Target sequence: MAYSLEVYRICKTEYAGDLKGTGAYKVGGRWNTPGNYMLYTSSSVSLSMLEVLVNFSPSTFPEGMSLVIISIPTDSISELSIENLNDKWASLPIDYFSQSVGDAWLESKESLTLTVPSVINPREINYLVNPLHPDFNKVHIKEILPWNFDSRLMWPPLAPPKEGDW

Starting binder sequence: MSDDPEFQRGAARLRAAVDDPEFQRRVRASGDHAAEALLRFLREAKDDDEFDEIAEIAYYGPGGAHHTLMTLFRLADEL

Predicted structure:
Amino acid sequence: MAYSLEVYRICKTEYAGDLKGTGAYKVGGRWNTPGNYMLYTSSSVSLSMLEVLVNFSPSTFPEGMSLVIISIPTDSISELSIENLNDKWASLPIDYFSQSVGDAWLESKESLTLTVPSVINPREINYLVNPLHPDFNKVHIKEILPWNFDSRLMWPPLAPPKEGDW
Amino acid sequence: MSDDPEFQRGAARLRAAVDDPEFQRRVRASGDHAAEALLRFLREAKDDDEFDEIAEIAYYGPGGAHHTLMTLFRLADEL
């Protein structure tokens, strides 16, 4: 009858049960200003992993993380085309235009979900979900799993061996 | 709260700086509107625990939130 798809987020375990986008409300993101609820998810586990990892050096290793697998309905998805974005949509610092686009979409409630391009992997998309949309009651957590990054992703460069080390 | 030494040091410096008018001026002058907005939320935190929670959410946050916090850390350190 109704179709759904899986979307993914990796976050600190203490926040894994929150579907309201409380973090985005408190700190903002690329597609929302602080004070606006937005649930940020990714189209694949690998993309959600990369969205976190790009902020950390090999000497810092994010711990205490969970993978959240979320079901969303497919009948209320809009698409934000990269062709309609300014030159700075992928910038750091975050460009206010991209935040204003997301805030306007949230307020409009035109769709439950908006697909946006990923800055991290432009061949893939992220799914923004509006927690205040009337259909948000159809969004639910399928699974919360402990998430550990493969240590080779955070491995620092090999130090010169000490005598006796191989 | 995170044991990450960079987070601990940055959060402590930022907490000491948030009400300093010169720090606030430098944040406004930076042109980083997201950092200015985050500073407003941090200044409205009810206590140090809420302050640290907001900063930690940004530190581990995707979508540019980490960079936004790092702007504030840098400006506080340069104060």

The target is an RES domain-containing protein from Marinilabiliaceae, possibly just one domain of it, and the binder is a 79-residue minibinder. All complexes here are computed models, and all outcomes are predictions drawn from them, not measurements.

The site mixes helices, strands and loops. The binder's third helix lies along the target's V27, P34 and I94, while its fourth spans the target's Y15, K26, V27 and F56. The following loop and fifth helix meet the target's R30, E51, N55, L92 and P93. Changes are always made to the binder.

## Round 1

The way I see it, Y to V at position 60 is a predicted loss for binding. Valine still meets the target's K12 and F56, and the binder's E56 gains a salt bridge to K12, but the smaller side chain probably covers this patch less well.

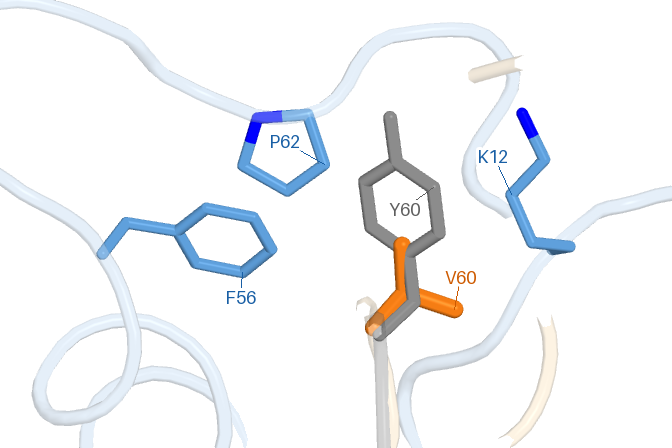
Y to V at position 60 beside the target's K12, F56 and P62, with the old side chain gray, the new one orange and target residues blue. These views use one predicted model apiece and draw its polar contacts as dashes; the text goes by what most predictions agree on, which may be fewer bonds.

## Round 2

The binder bearing A to L at position 58 is predicted to fall far behind the current lead. Alanine in helix 4 rests against the target's V27, whereas the leucine variant cannot be placed reliably. Space here may be tight.

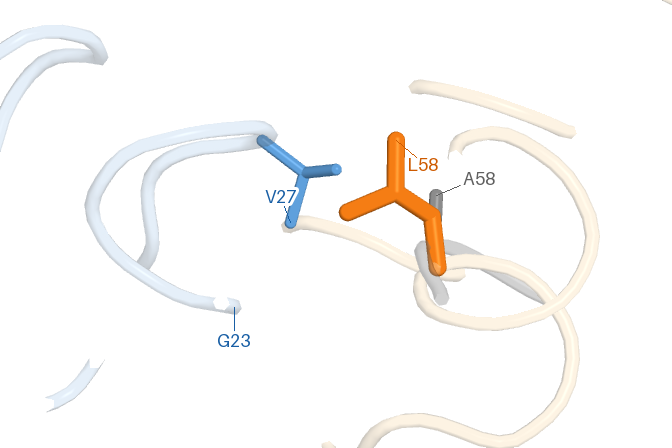
A to L at position 58, laid onto the earlier design's pose, near the target's G23 and V27.

## Round 3

Under P to I at position 62, the interface is expected to become stronger. In the loop after helix 4, proline touches the target's E51; isoleucine keeps that contact and reaches V52, plausibly burying more nonpolar surface. This design becomes the current lead.

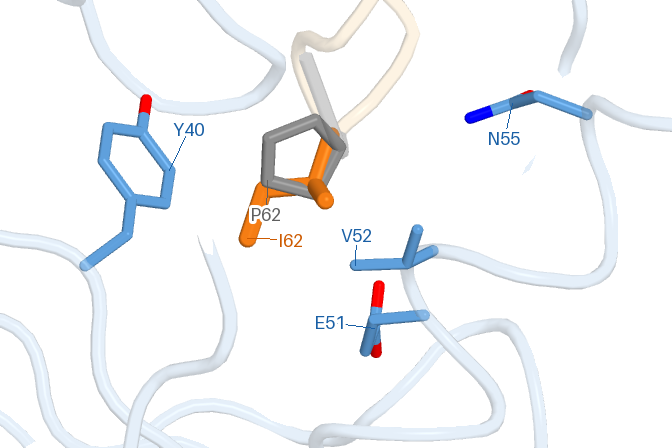
P to I at position 62, with the target's Y40, E51, V52 and N55.

## Round 4

With D to M at position 4, A to Q at 58 and Y to F at 59, the modeled complex seems far more loosely bound. The original residues respectively graze the target's T60 and contact V27 and F56, but the variant has no dependable binding arrangement. Enlarging position 58 is suspect after round 2, though it is not isolated here.

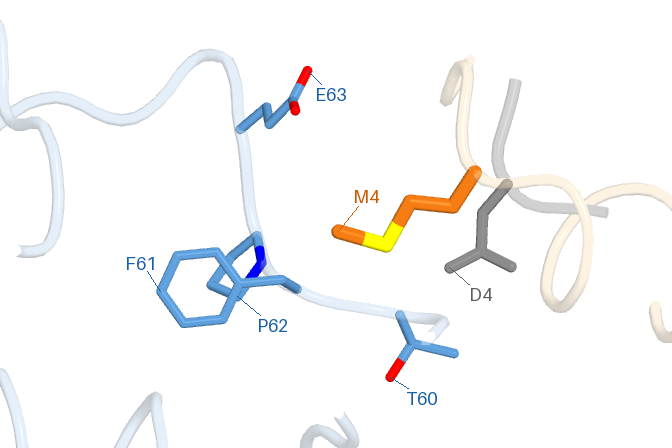
D to M at position 4, near the target's T60, F61, P62 and E63.

## Round 5

Where Y to V at position 60 is made again, now alongside the binder's I62, predicted affinity drops sharply. Tyrosine touches the target's K12 and F56, but this time valine holds only K12. It seems too short to replace the ring.

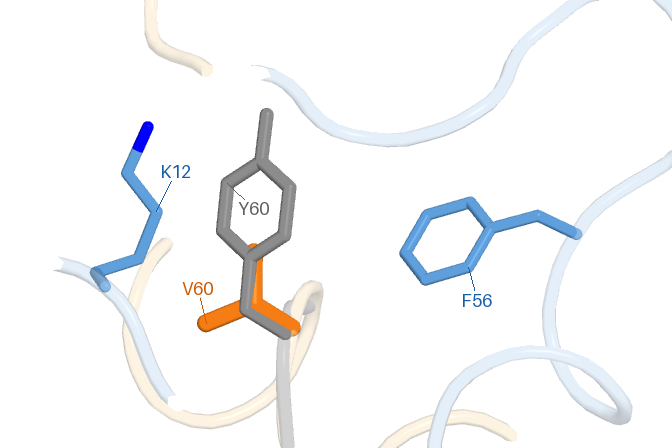
Y to V at position 60, with the target's K12 and F56.

## Round 6

D to N at position 32 with H to Q at 66 is, by prediction, a large loss for binding. Asparagine keeps the loop's contact with the target's P93. In helix 5, glutamine preserves histidine's hydrogen bond to the target's N55 backbone but loses F56. Either that lost packing or the missing charge at 32 could matter.

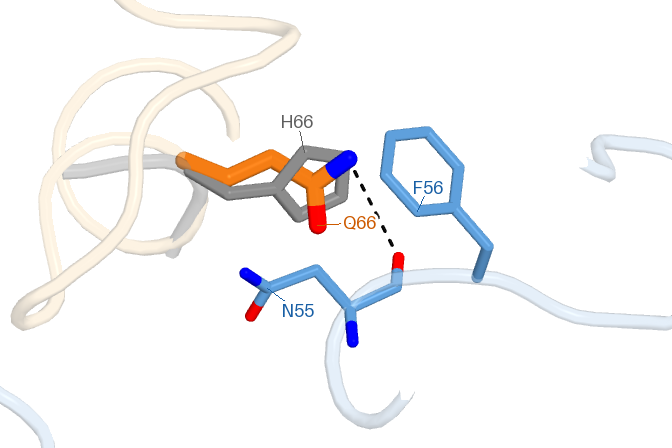
H to Q at position 66, with the target's N55 and F56.

## Round 7

The binder bearing H to L at position 67 badly underperforms the current lead in the model. Histidine in helix 5 lies against the target's L92 and P93; leucine keeps only L92, although the binder's I62 picks up the target's Y40. A flat ring may suit the proline better than a branched chain.

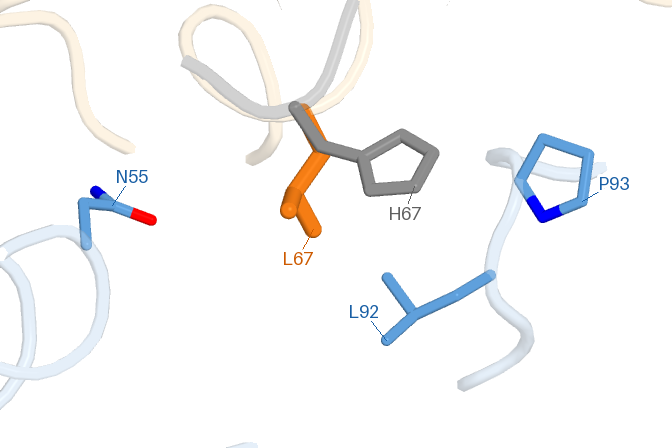
H to L at position 67, with the target's N55, L92 and P93.

## Round 8

Under Y to R at position 60, the predicted interface becomes much weaker. Tyrosine bridges the target's K12 and F56, while the arginine variant yields no trustworthy placement. Length alone apparently cannot replace the ring, and a positive charge beside lysine may hurt.

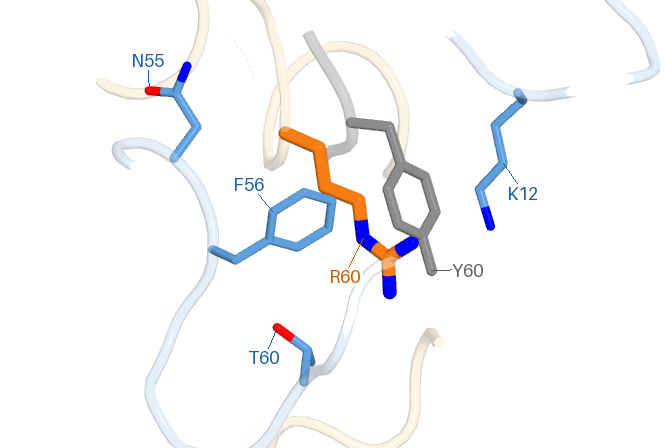
Y to R at position 60, with the target's K12, N55, F56 and T60.

## Round 9

With D to T at position 4, H to F at 33 and I to M at 62, the computed complex seems much looser. Threonine settles against the target's T60, but phenylalanine in helix 3 loses histidine's packing on the target's D95 and Y96 and its hydrogen bond to Q99. Methionine trades the target's V52 for Y40. Either loss could be responsible.

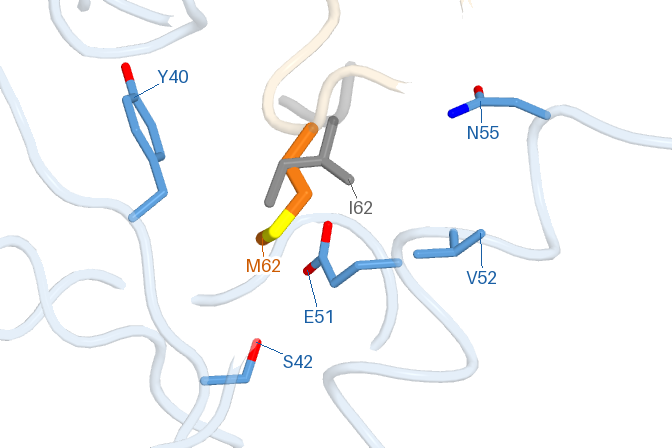
I to M at position 62, with the target's Y40, E51, V52 and N55.

## Round 10

Where Y to S at position 59 is made, predicted affinity falls steeply. Tyrosine in helix 4 leans on the target's F56, whereas serine makes no lasting contact. The aromatic packing is the likely missing piece.

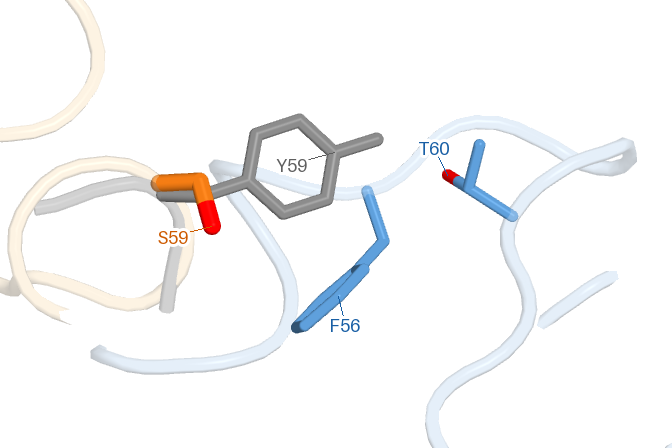
Y to S at position 59, with the target's F56 and T60.

## Round 11

The way I see it, D to V at position 4 with E to K at 53 is a non-event for predicted binding, and the current lead stays. Valine firms up the contact with the target's T60. Lysine gives up glutamate's salt bridge to the target's K26 and only brushes Y15. Either the bridge matters little or the effects cancel.

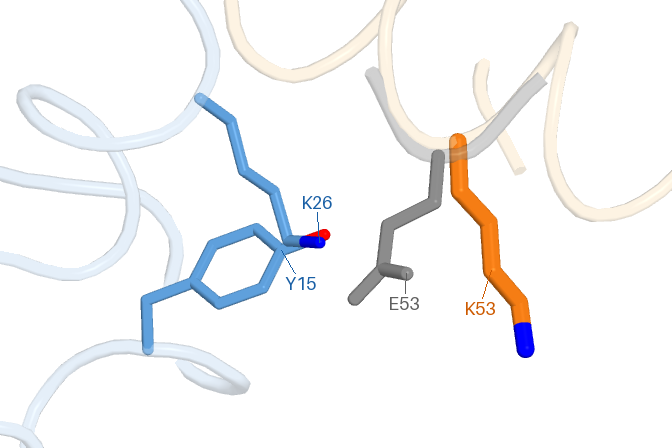
E to K at position 53, with the target's Y15 and K26.

## Round 12

The binder bearing H to R at position 67 is predicted to trail the current lead by a wide margin. Like leucine, arginine keeps the target's L92 and loses P93. Two very different side chains sharing this loss suggests that histidine's shape matters.

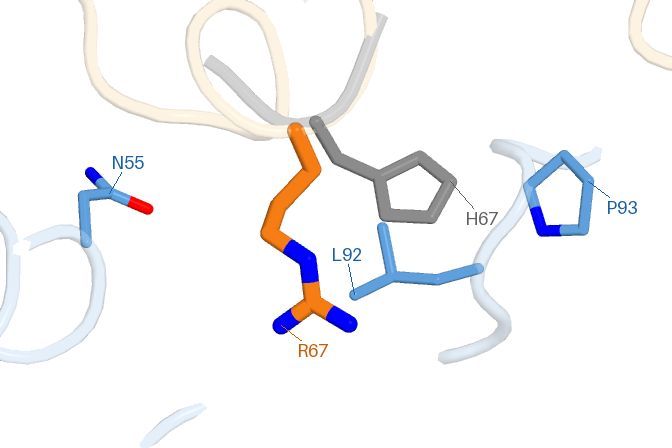
H to R at position 67, with the target's N55, L92 and P93.

## Round 13

Under F to Y at position 41, E to S at 53 and I to V at 57, the interface is expected to weaken. Tyrosine in helix 3 keeps the target's P34 and hydrogen-bonds to the G35 backbone, but leaves K26. Serine drops the salt bridge to that same lysine. Valine retains the target's Y15, G23 and V27 with less bulk. Several small losses may add up.

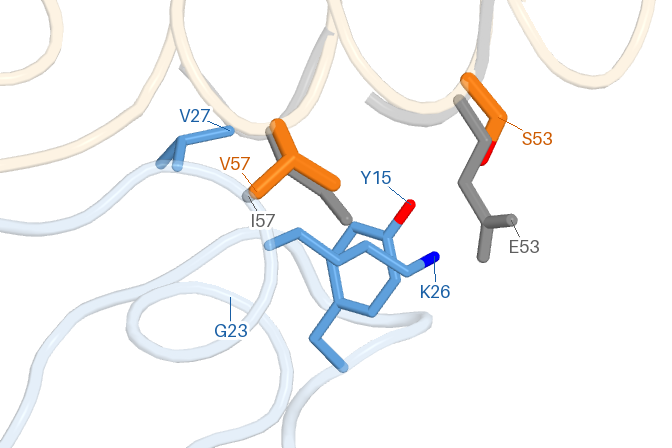
I to V at position 57 and E to S at 53, with the target's Y15, G23, K26 and V27.

## Round 14

With E to L at position 56, A to D at 58 and A to G at 65, the modeled complex seems more loosely bound. Leucine removes a negative charge near the target's E14 but finds no stable partner. Aspartate exchanges the target's V27 for a salt bridge to R9, and glycine, like alanine, only skims the region around V27.

The binder shifts, gaining some helix 3 contacts while its A37 loses the target's P34 and its I62 loses V52. Crowding at 58 may contribute.

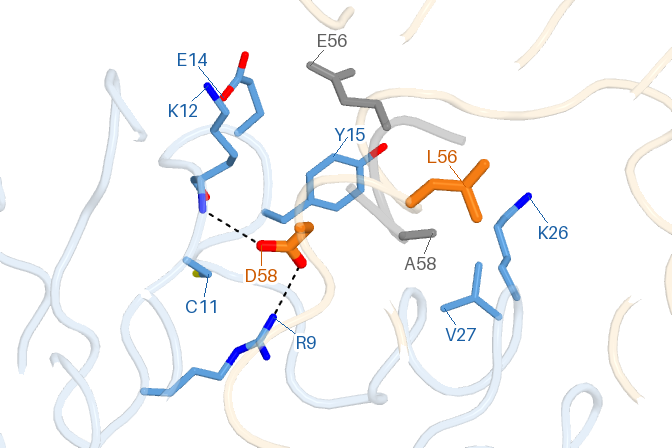
E to L at position 56 and A to D at 58, with the target's R9, E14, Y15 and V27.

## Round 15

Where E to H at position 6 is made, predicted affinity is essentially preserved, and the current lead stands. Both helix 1 residues touch the target's T60, suggesting a tolerant position. The binder's F41 loses the target's K26 at no evident cost.

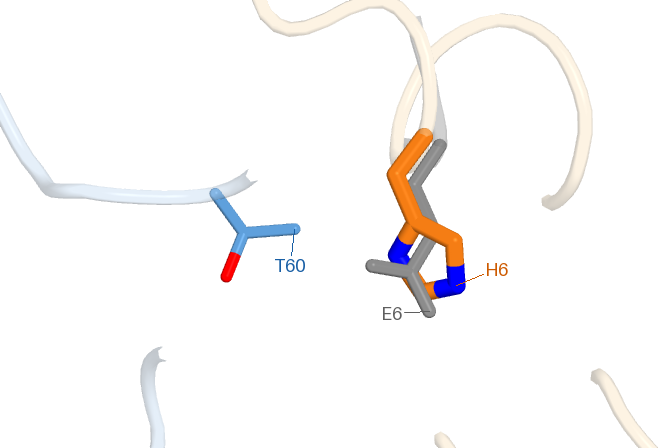
E to H at position 6, beside the target's T60.

## Round 16

Y to L at position 59 with H to I at 67 is a heavy predicted loss for binding. The rings that met the target's F56, L92 and P93 are gone, and no convincing complex emerges. This agrees with earlier rounds at both positions, without separating their effects.

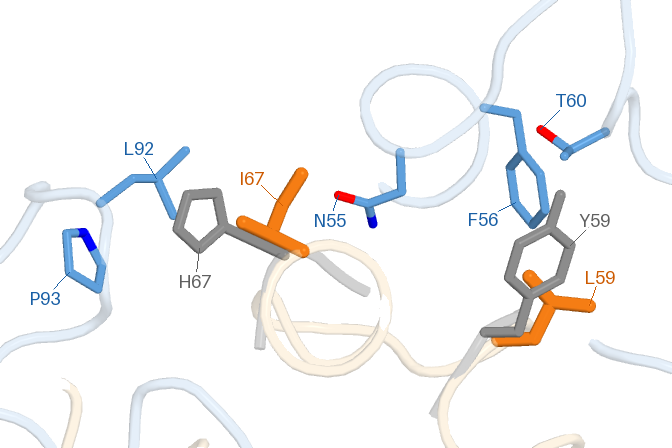
H to I at position 67 and Y to L at 59, with the target's F56, L92 and P93.

## Round 17

The binder bearing A to G at position 37, Y to W at 59 and G to S at 63 is predicted to outperform the current lead, and replaces it. Glycine loosens contact with the target's P34, while tryptophan extends from the target's F56 to T60. Serine keeps the backbone pairing with the target's R30, adds another hydrogen bond to that backbone and touches Y40.

Elsewhere, the binder's D4 settles on the target's T60, and its F41 gains Y25 and G35. Broader packing and the extra bond are both plausible contributors.

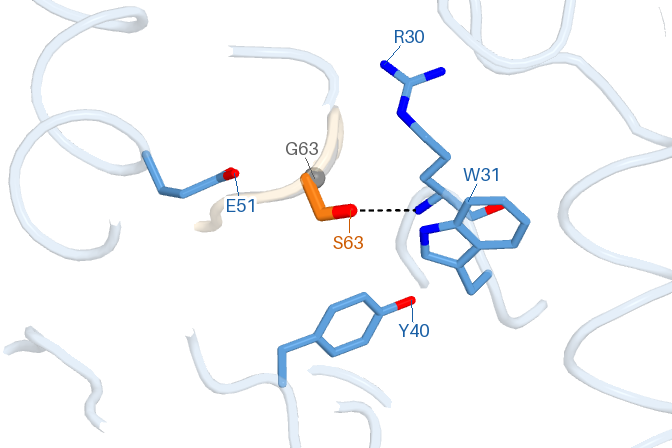
G to S at position 63, with the target's R30, W31, Y40 and E51.

## Round 18

Under F to M at position 41 and E to D at 56, the predicted interface becomes stronger, and both changes are kept. Methionine retains the target's K26 and P34 but releases Y25 and G35, while the binder's R40 gains a hydrogen bond to the P34 backbone. Aspartate remains near the target's like-charged E14. The contacts do not clearly explain the gain.

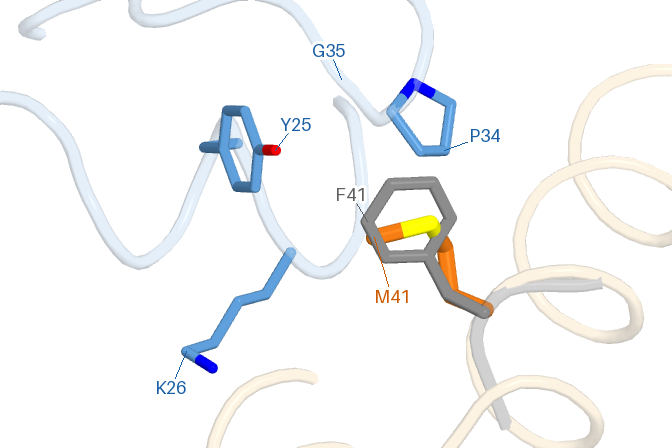
F to M at position 41, with the target's Y25, K26, P34 and G35.

## What this target wants

The best design carries the changes from rounds 3, 17 and 18. It is predicted to bind far better than the start, with a confidently modeled interface.

Final binder sequence: MSDDPEFQRGAARLRAAVDDPEFQRRVRASGDHAAEGLLRMLREAKDDDEFDEIADIAWYGISGAHHTLMTLFRLADEL

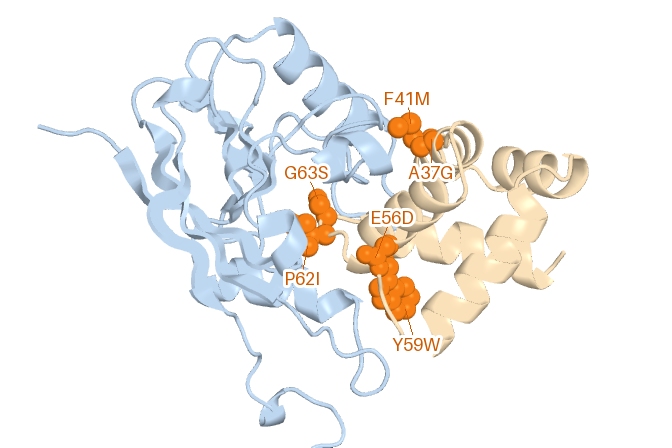
The final complex, with the target pale blue, the binder pale orange and side chains that differ from the start as orange spheres.

The predictions favor aromatic residues at binder positions 59 and 60 around the target's F56, histidine at 67 against L92 and P93, and isoleucine at 62 reaching V52. Alanine at 58 suits the target's V27. Tryptophan at 59, serine at 63 and methionine at 41 are favored only as parts of combined changes, and the support for keeping the binder's H33, I57 and H66 is similarly indirect.

Binder position 6 appears tolerant, as perhaps do 4 and 53. The models argue against enlarging 58, giving up the rings at 59, 60 or 67, and expecting a new salt bridge to make up for poorer packing.